The starting design is a 118-residue nanobody that sits across a mostly helical face of L-dopachrome isomerase from Endopterygota, using all three CDRs. The structures and binding effects I describe are computed, not measured in any experiment.

Target: MPHFRLETNVPQESIPKDFPITLCKILAKSLGKPLNYCVATVVGGVNMSFGGTTEPAAQATLMSIGALGVAENKKHSKALFEAVEQAIGVPANRMYILYQNSPTSDVGFNGTTFHDLFG

Starting nanobody: QVQLVESGGGLVQAGGSLRLSCAASRSISSLFMMGWYRQAPGKQRELVADILSSGLTFYADSVKGRFTIARDNAKNTAYLQMNSLKPEDTAVYYCNADRLRGGIRELWGQGTQVTVSS

Computed backbone of the complex, before any changes:
Amino acid sequence: MPHFRLETNVPQESIPKDFPITLCKILAKSLGKPLNYCVATVVGGVNMSFGGTTEPAAQATLMSIGALGVAENKKHSKALFEAVEQAIGVPANRMYILYQNSPTSDVGFNGTTFHDLFG
Amino acid sequence: QVQLVESGGGLVQAGGSLRLSCAASRSISSLFMMGWYRQAPGKQRELVADILSSGLTFYADSVKGRFTIARDNAKNTAYLQMNSLKPEDTAVYYCNADRLRGGIRELWGQGTQVTVSS
Repeated sequence: MPHFRLETNVPQESIPKDFPITLCKILAKSLGKPLNYCVATVVGGVNMSFGGTTEPAAQATLMSIGALGVAENKKHSKALFEAVEQAIGVPANRMYILYQNSPTSDVGFNGTTFHDLFG
Repeated sequence: QVQLVESGGGLVQAGGSLRLSCAASRSISSLFMMGWYRQAPGKQRELVADILSSGLTFYADSVKGRFTIARDNAKNTAYLQMNSLKPEDTAVYYCNADRLRGGIRELWGQGTQVTVSS
């Protein structure tokens, strides 16, 4: 149920092909969610400016059914900003992560919703 | 190539302690995550503990407060201190590592048996 989507002006060919796999491992550990429900998407080569410049930058969204909050998001940020900077060279001060909490009714899976699967 | 070698497993009575080590054959400075997974007979492999290059740690709920993970980059080694062991902790423990750059590559050790008698 968690999904991390990252868009960056870093060229796609400079992004390690297995980076989404590592991101899913981080999501599972930091959010306490099963790995097999985690999705990570990394889109490179985006026409992007941060602060009016085109130096390496990124914008990301982390949607989750729960496991988000003031303290939790600080932990998620520590892990995700570190991973992104080490993997693709985007500095922590040139990236945003939008945290989006979703109820089980708002996430579809396997032809139904997580409300139907878990309540 | 980097190889992971686990040690420190064995037989211990409930309530006892063991310390697992995972030594890398080469420098671990490029390893983003190091940690342990475990697998009991008839069960799926599960995360026990992980540690990032920064020192940030993650633990399975079943081991929080009893197990502590650490890494020593100068010695190319990660450690898992296991205290207050329970029979339910009986499993083969596998060291795992992930590289973030240079072609992300997951590495696994061969496993070490931990047996906790009641």

Numbering is sequential along each chain, with no antibody scheme. In CDR1, Phe32 rests against target Ile26, Glu82, Ala83 and Gln86. In CDR2, Asp50 forms a salt bridge with target Lys29, Ser53 and Ser54 hydrogen bond to target Glu82, and Leu52, Leu56 and Phe58 add nonpolar packing. In CDR3, Asp98 and Glu106 pair with target Lys25, while Leu100 reaches target Phe19, Thr22, Ala83, Gln86 and Ala87. Each step is compared with the best design so far, which I call the parent sequence.

The first step is p.Leu52Phe, and predicted binding strength seems far lower than for the parent sequence. The leucine lies against target Ala79 and Glu82, whereas the variant cannot be placed on the target with confidence. The larger, stiffer ring may fit poorly among its present neighbors, but there are no reliable new contacts to check that against. Leu52 stays.

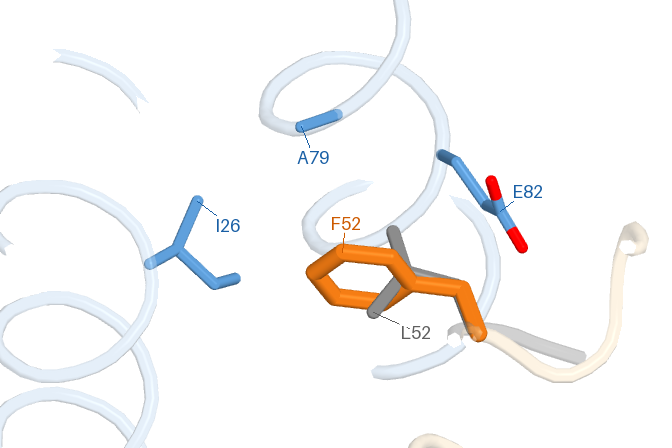
The p.Leu52Phe variant laid onto the parent's pose, with the old side chain gray, the new one orange, and target Ile26, Ala79 and Glu82 blue. Each close-up shows one of several predicted models, with close polar atoms joined by dashes; the discussion ignores those that don't recur across predictions.

For p.Asp50Glu with p.Leu52Phe, the computed outcome is a large loss of target engagement. Glutamate keeps the charge that Asp50 offers target Lys29 but holds it one methylene farther out. No dependable pose emerges, so the longer acid does not rescue the phenylalanine, and its own effect is unknown. The pair is dropped.

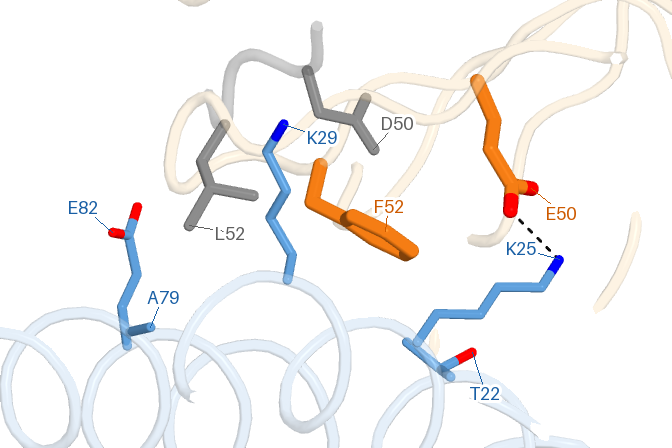
Binder mutations p.Leu52Phe and p.Asp50Glu with target Lys25, Lys29, Ala79 and Glu82.

Combining p.Leu56Asn and p.Asp98Leu is predicted to enhance affinity relative to the parent sequence. In CDR2, Leu56 packing against target Lys78 and Ala79 gives way to an Asn56 hydrogen bond with the backbone of target Lys75. In CDR3, the salt bridge from Asp98 to target Lys25 disappears, and Leu98 only grazes target Thr22. Binder Leu100 also loses target Phe19 and Thr22, and binder Arg101 loses its bond to the backbone of target Ala87. The new hydrogen bond may help, and exposed salt bridges are often worth little, but the contacts do not fully explain the gain. Both mutations carry forward.

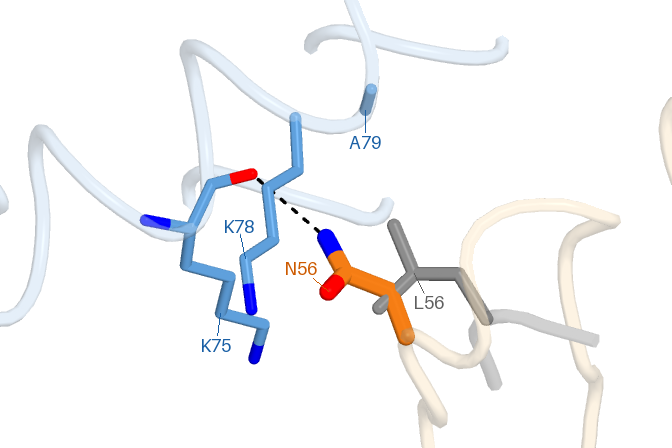
The p.Leu56Asn site beside target Lys75, Lys78 and Ala79.

The variant with p.Leu52Met, p.Arg101Lys and p.Ile104Thr is expected to bind less tightly than the parent sequence. Met52 keeps target Ala79 and adds target Glu82, but Lys101 only brushes target Gln86, where arginine packs. In the parent's CDR3, Ile104 covers target Pro16, Asp18 and Phe19; threonine retains just the aspartate, with a new hydrogen bond. Lost nonpolar coverage plausibly outweighs that bond, though the effects cannot be separated. None is kept.

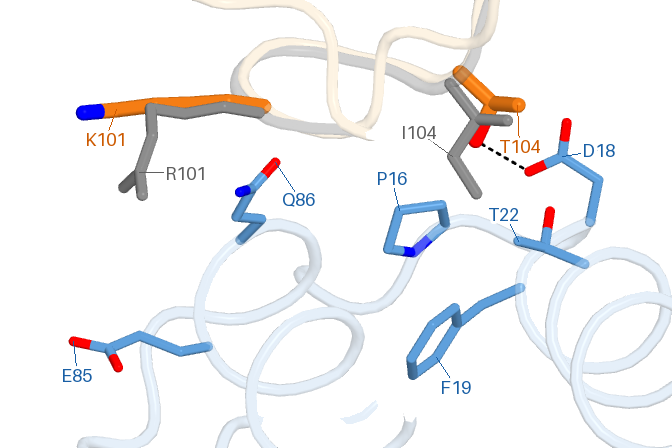
Binder p.Ile104Thr and p.Arg101Lys with target Pro16, Asp18, Phe19 and Gln86.

The way I read the prediction, p.Phe32Leu, p.Ser54His and p.Arg101Lys together are a large loss for binding. They shrink the central CDR1 side chain, put a ring in place of the serine that bonds to target Glu82, and alter the contact with target Gln86. With no trustworthy complex to inspect, I cannot divide the blame. The parent sequence stands.

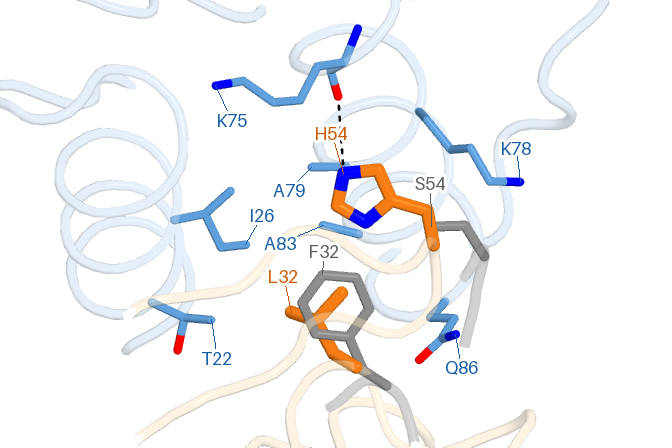
Binder p.Phe32Leu and p.Ser54His near target Ile26, Lys78, Ala83 and Gln86.

What is modeled next is p.Phe58Leu with p.Leu100Pro, and it appears to impair binding severely. In the parent, Phe58 lies along target Lys29, Ser30 and Lys75, and Leu100 covers target Ala83, Gln86 and Ala87. The variant has no convincing placement and is discarded. Losing the flat ring could matter, as could proline's restriction of the CDR3 backbone.

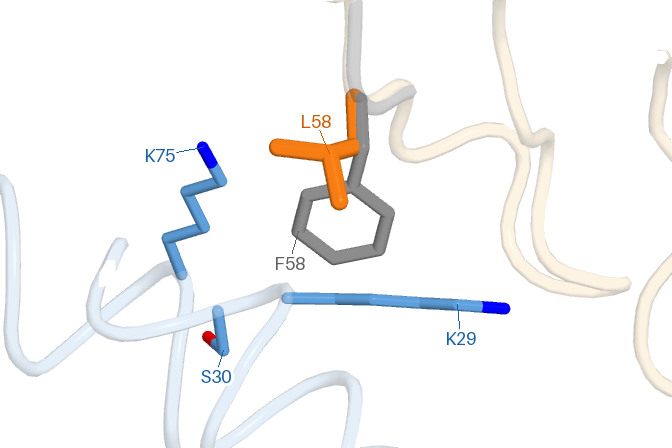
The p.Phe58Leu site, with the variant overlaid on the parent's pose, beside target Lys29, Ser30 and Lys75.

With p.Phe32Thr, p.Ser54Lys and p.Ile104Leu, computed binding strength looks far lower than for the parent sequence. Threonine removes the ring spanning target Ile26 and Ala83, lysine replaces a compact partner for target Glu82, and leucine shifts the branching next to target Phe19. Any of these could disturb the fit, but the pose is too uncertain to say which. All are dropped.

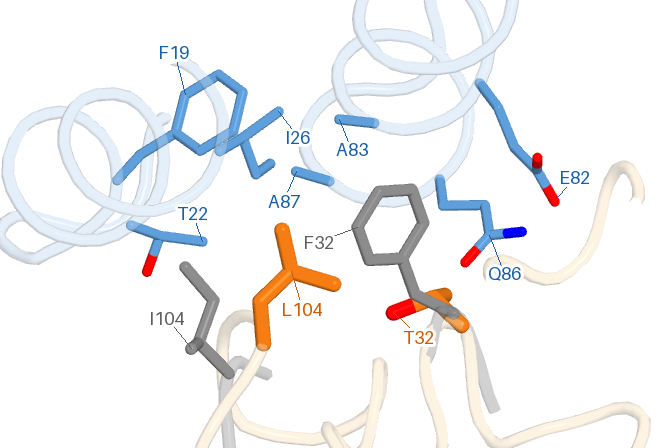
Binder p.Ile104Leu and p.Phe32Thr, laid onto the parent's pose, with target Phe19, Thr22, Ile26 and Ala83.

The predicted outcome of p.Leu52Pro is a loss of engagement. Leucine touches target Ala79, while proline makes no lasting contact. Binder Ser54 loses its hydrogen bond to target Glu82, framework Tyr37 loses its bond to target Lys29, and binder Phe58 comes off target Ser30. That spread suggests proline changes how CDR2 sits, and the mutation is not kept.

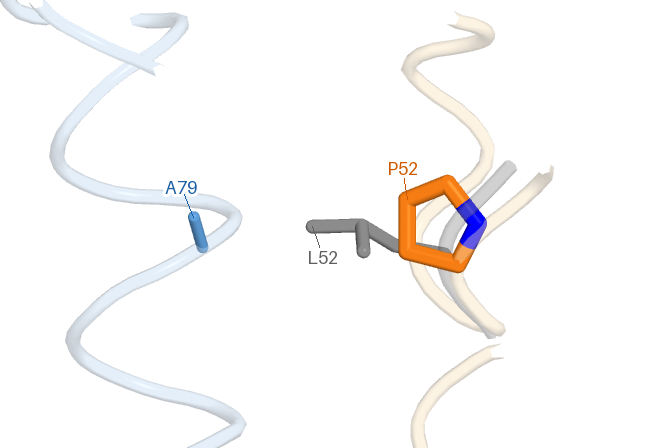
The p.Leu52Pro site and target Ala79.

Compared with the parent sequence, p.Phe58Tyr is predicted to enhance affinity. Tyrosine preserves the ring's packing against target Lys29, Ser30 and Lys75 while adding a hydroxyl in fairly polar surroundings. The backbone of binder Thr57 gains a hydrogen bond to target Lys75, although binder Tyr37 loses its bond to target Lys29. My inference is that the more polar ring seats this stretch of CDR2 better. Tyr58 joins the parent sequence.

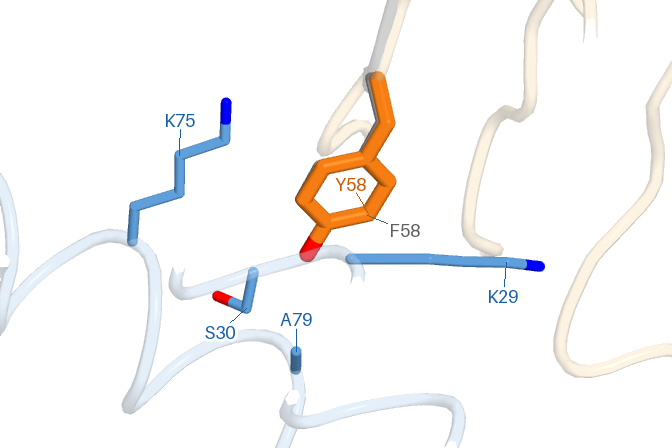
Binder p.Phe58Tyr among target Lys29, Ser30, Lys75 and Ala79.

The p.Phe32Val variant is expected to bind far less tightly than the parent sequence. Phenylalanine spans target Ile26, Glu82, Ala83 and Gln86, and with valine no credible bound arrangement remains. A short, branched side chain probably cannot cover that patch. Because this mutation comes alone, it shows that binder position 32 matters in its own right. Phe32 stays.

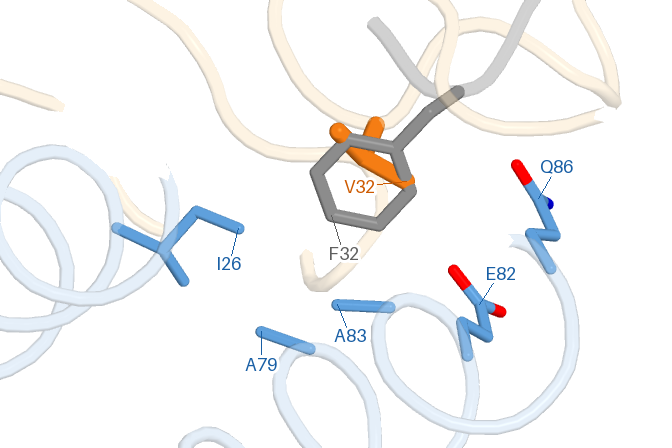
Binder p.Phe32Val with target Ile26, Glu82, Ala83 and Gln86.

As I see it, p.Phe32Tyr with p.Ile104Phe is a large predicted loss for binding. Tyrosine would bring a hydroxyl toward nonpolar target Ile26 and Ala83, where it may lack a partner. Phenylalanine would add bulk where isoleucine meets target Pro16, Asp18 and Phe19. Either could account for the unresolved pose, and neither is retained.

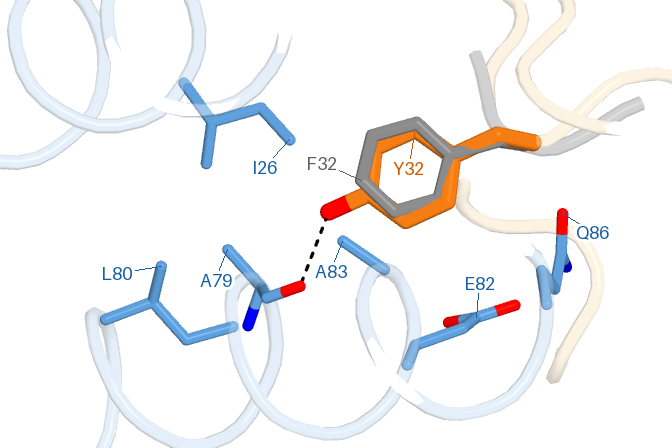
The p.Phe32Tyr site with target Ile26, Ala79, Leu80 and Ala83.

This step models p.Met33Ala, p.Leu52Phe and p.Thr57Arg, and the combination appears to enhance binding. Where Leu52 reaches only target Ala79, Phe52 also packs against target Ile26 and Lys29. Binder Met33 hardly meets target Lys29, and alanine has no steady contact, while Arg57 keeps threonine's backbone bond to target Lys75. Framework Tyr37 and Leu47 both regain target Lys29. Binder Ser54 takes over packing against target Lys78 from binder Asn56, but loses a hydrogen bond to target Glu82.

This is the same phenylalanine that fares so badly in the first step. Trimming Met33 may make room for it, but the binder also differs at positions 56, 57, 58 and 98, so that is only a hypothesis. All three mutations carry forward.

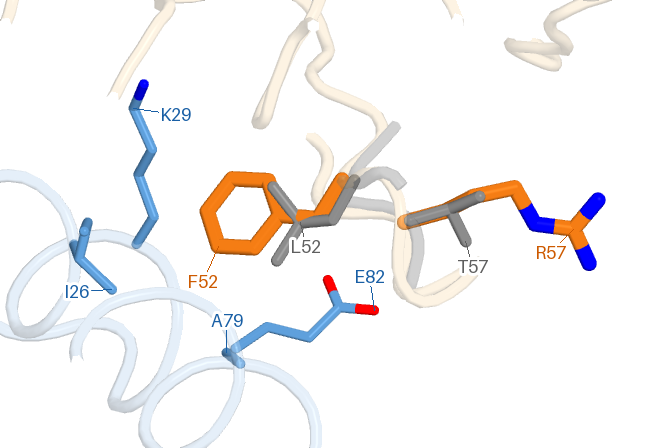
Binder p.Leu52Phe and p.Thr57Arg with target Ile26, Lys29, Ala79 and Glu82.

For p.Ser30Asp, p.Phe52Tyr and p.Tyr58Arg, modeled binding strength seems far below that of the parent sequence. Binder Ser30 only skims target Gln86, but both rings are well engaged, with Tyr58 now also hydrogen bonding to target Ser30. Arginine would put positive charge near target Lys29 and Lys75, and Tyr52 a hydroxyl near target Ile26. Both are plausible liabilities, though there is no reliable pose to confirm them. The set is dropped.

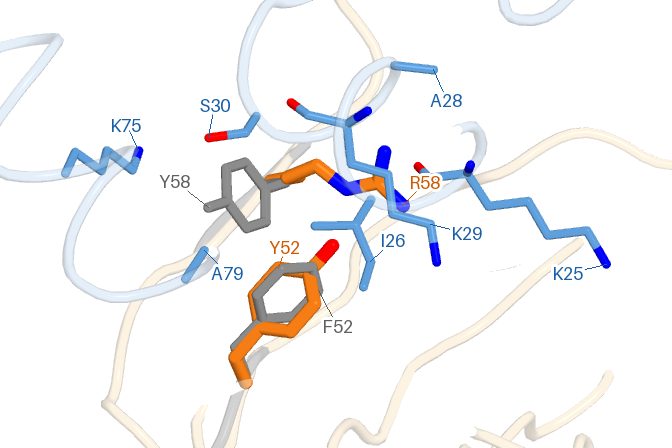
Binder p.Tyr58Arg and p.Phe52Tyr, superimposed on the parent's pose, with target Ile26, Lys29, Ser30 and Lys75.

The computed result of p.Tyr58Ile with p.Ile104Phe is a large loss of engagement. Ile58 offers neither the flat ring nor the hydroxyl for target Ser30, and Phe104 replaces an isoleucine fitted against target Pro16, Asp18, Phe19 and Thr22. The variant's placement is uncertain, and neither mutation is tested alone, so the cause stays open. The parent sequence is unchanged.

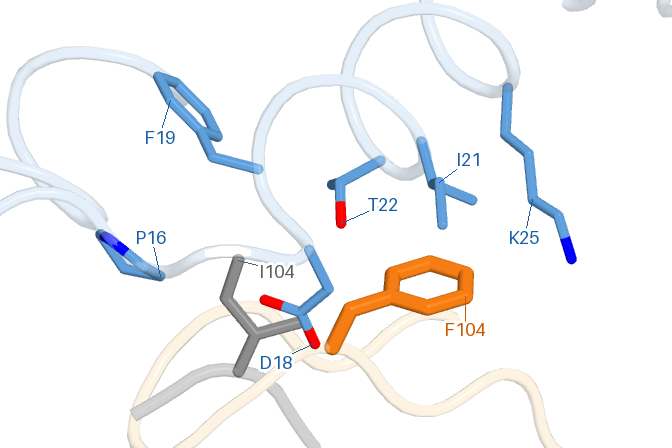
The p.Ile104Phe site beside target Pro16, Asp18, Phe19 and Thr22.

Together, p.Phe52Tyr and p.Arg101Asp are predicted to reduce affinity sharply. One adds a hydroxyl to the ring lying against target Ile26, Lys29 and Ala79; the other shortens the side chain resting on target Gln86 and reverses its charge. No well-defined complex results. Burying the hydroxyl may be costly, but the aspartate could equally be responsible. Neither is kept.

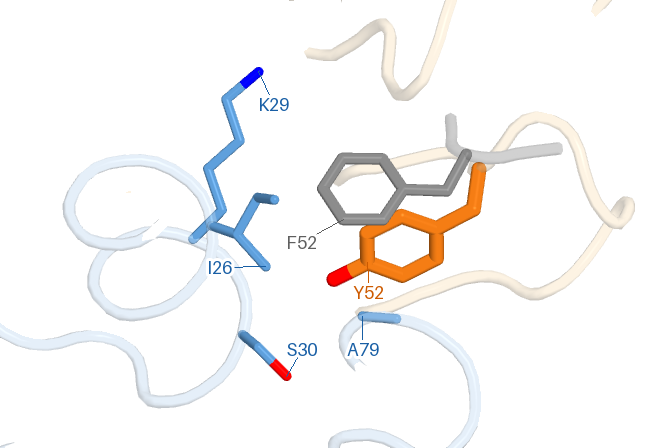
Binder p.Phe52Tyr with target Ile26, Lys29, Ser30 and Ala79.

In the model, the p.Ser54Pro variant binds less tightly than the parent sequence. Ser54 packs against target Lys78 and bonds through its backbone to target Glu82. Proline, which has no backbone NH to donate, loses that bond and most of the packing. Binder Phe32 and Ser53 pick up target Ala79, and binder Phe52 trades target Ile26 for target Ser30. Meanwhile Phe32 leaves target Gln86 and binder Tyr37 releases target Lys29. I read this as a shift to a poorer seat. Ser54 stays.

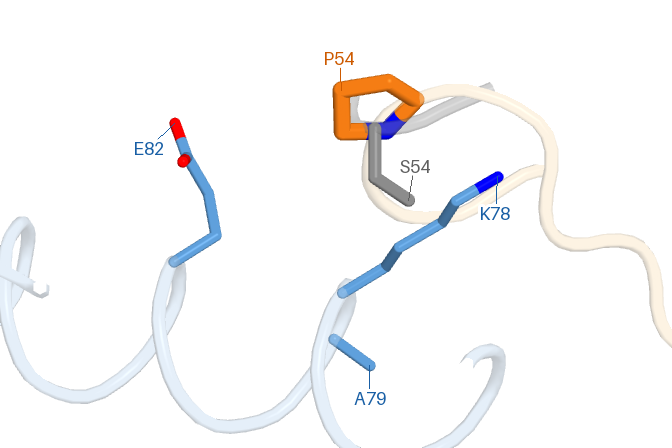
Binder p.Ser54Pro near target Lys78, Ala79 and Glu82.

To my eye, the prediction for p.Phe52Trp is a loss for binding. Tryptophan touches target Ile26, Lys29 and Ala79 just as phenylalanine does. However, binder Asn56 loses its packing against target Lys75, binder Arg57 loses its backbone bond to that lysine, and binder Tyr37 loses its bond to target Lys29. The bigger ring seems to fit at its neighbors' expense, and Phe52 remains.

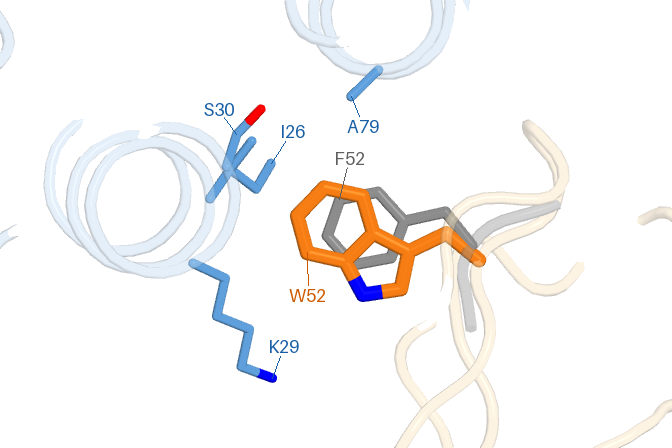
Binder p.Phe52Trp among target Ile26, Lys29, Ser30 and Ala79.

Modeled here are p.Phe52Lys and p.Asn56Phe, which appear to impair binding greatly. Lysine would bring a positive charge to target Ile26, Lys29 and Ala79, and a phenylalanine side chain cannot reproduce asparagine's hydrogen bond to the backbone of target Lys75. Either might explain why the variant finds no secure placement. Both are discarded.

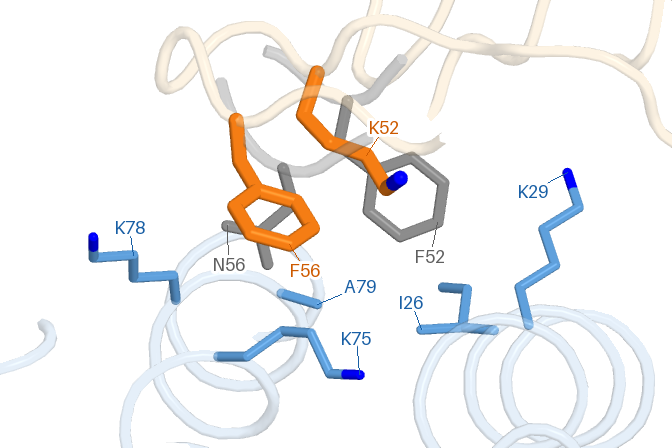
Binder p.Asn56Phe and p.Phe52Lys with target Ile26, Lys29, Lys75 and Ala79.

The best design overall carries p.Met33Ala, p.Leu52Phe, p.Leu56Asn, p.Thr57Arg, p.Phe58Tyr and p.Asp98Leu. It is predicted to bind far better than the start, with a confidently modeled interface.

Final sequence: QVQLVESGGGLVQAGGSLRLSCAASRSISSLFAMGWYRQAPGKQRELVADIFSSGNRYYADSVKGRFTIARDNAKNTAYLQMNSLKPEDTAVYYCNALRLRGGIRELWGQGTQVTVSS

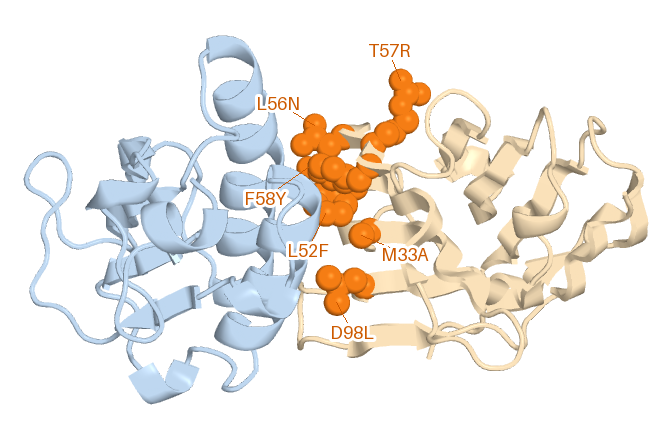
The whole final complex, with the target pale blue, the binder pale orange, and side chains that differ from the start as orange spheres.

Against this target, the predictions favor aromatic rings with polar contacts around them. Binder Phe32 and Phe52 cover the nonpolar patch formed by target Ile26, Ala79 and Ala83, and binder Tyr58 lies along target Lys29, Ser30 and Lys75. Phe32 and Tyr58 have support from single mutations. Phe52 depends on context, so I would keep it with Ala33 and Arg57, the residues it arrives with.

Around the rings, the favored design has serines at 53 and 54 for target Glu82, and Asn56 and the backbone of residue 57 for target Lys75. Its acids Asp50 and Glu106 pair with target Lys29 and Lys25, respectively. Aliphatic Leu98, Leu100 and Ile104 supply CDR3 packing alongside Arg101, although their individual contributions are not isolated.

The predictions disfavor shrinking binder position 32, proline at 52 or 54, and tryptophan at 52. With less certainty, because these come only in combinations, they also argue against a hydroxyl on the ring at 32 or 52, a positive charge at 52, a nonaromatic residue at 58, and a bulky ring at 104.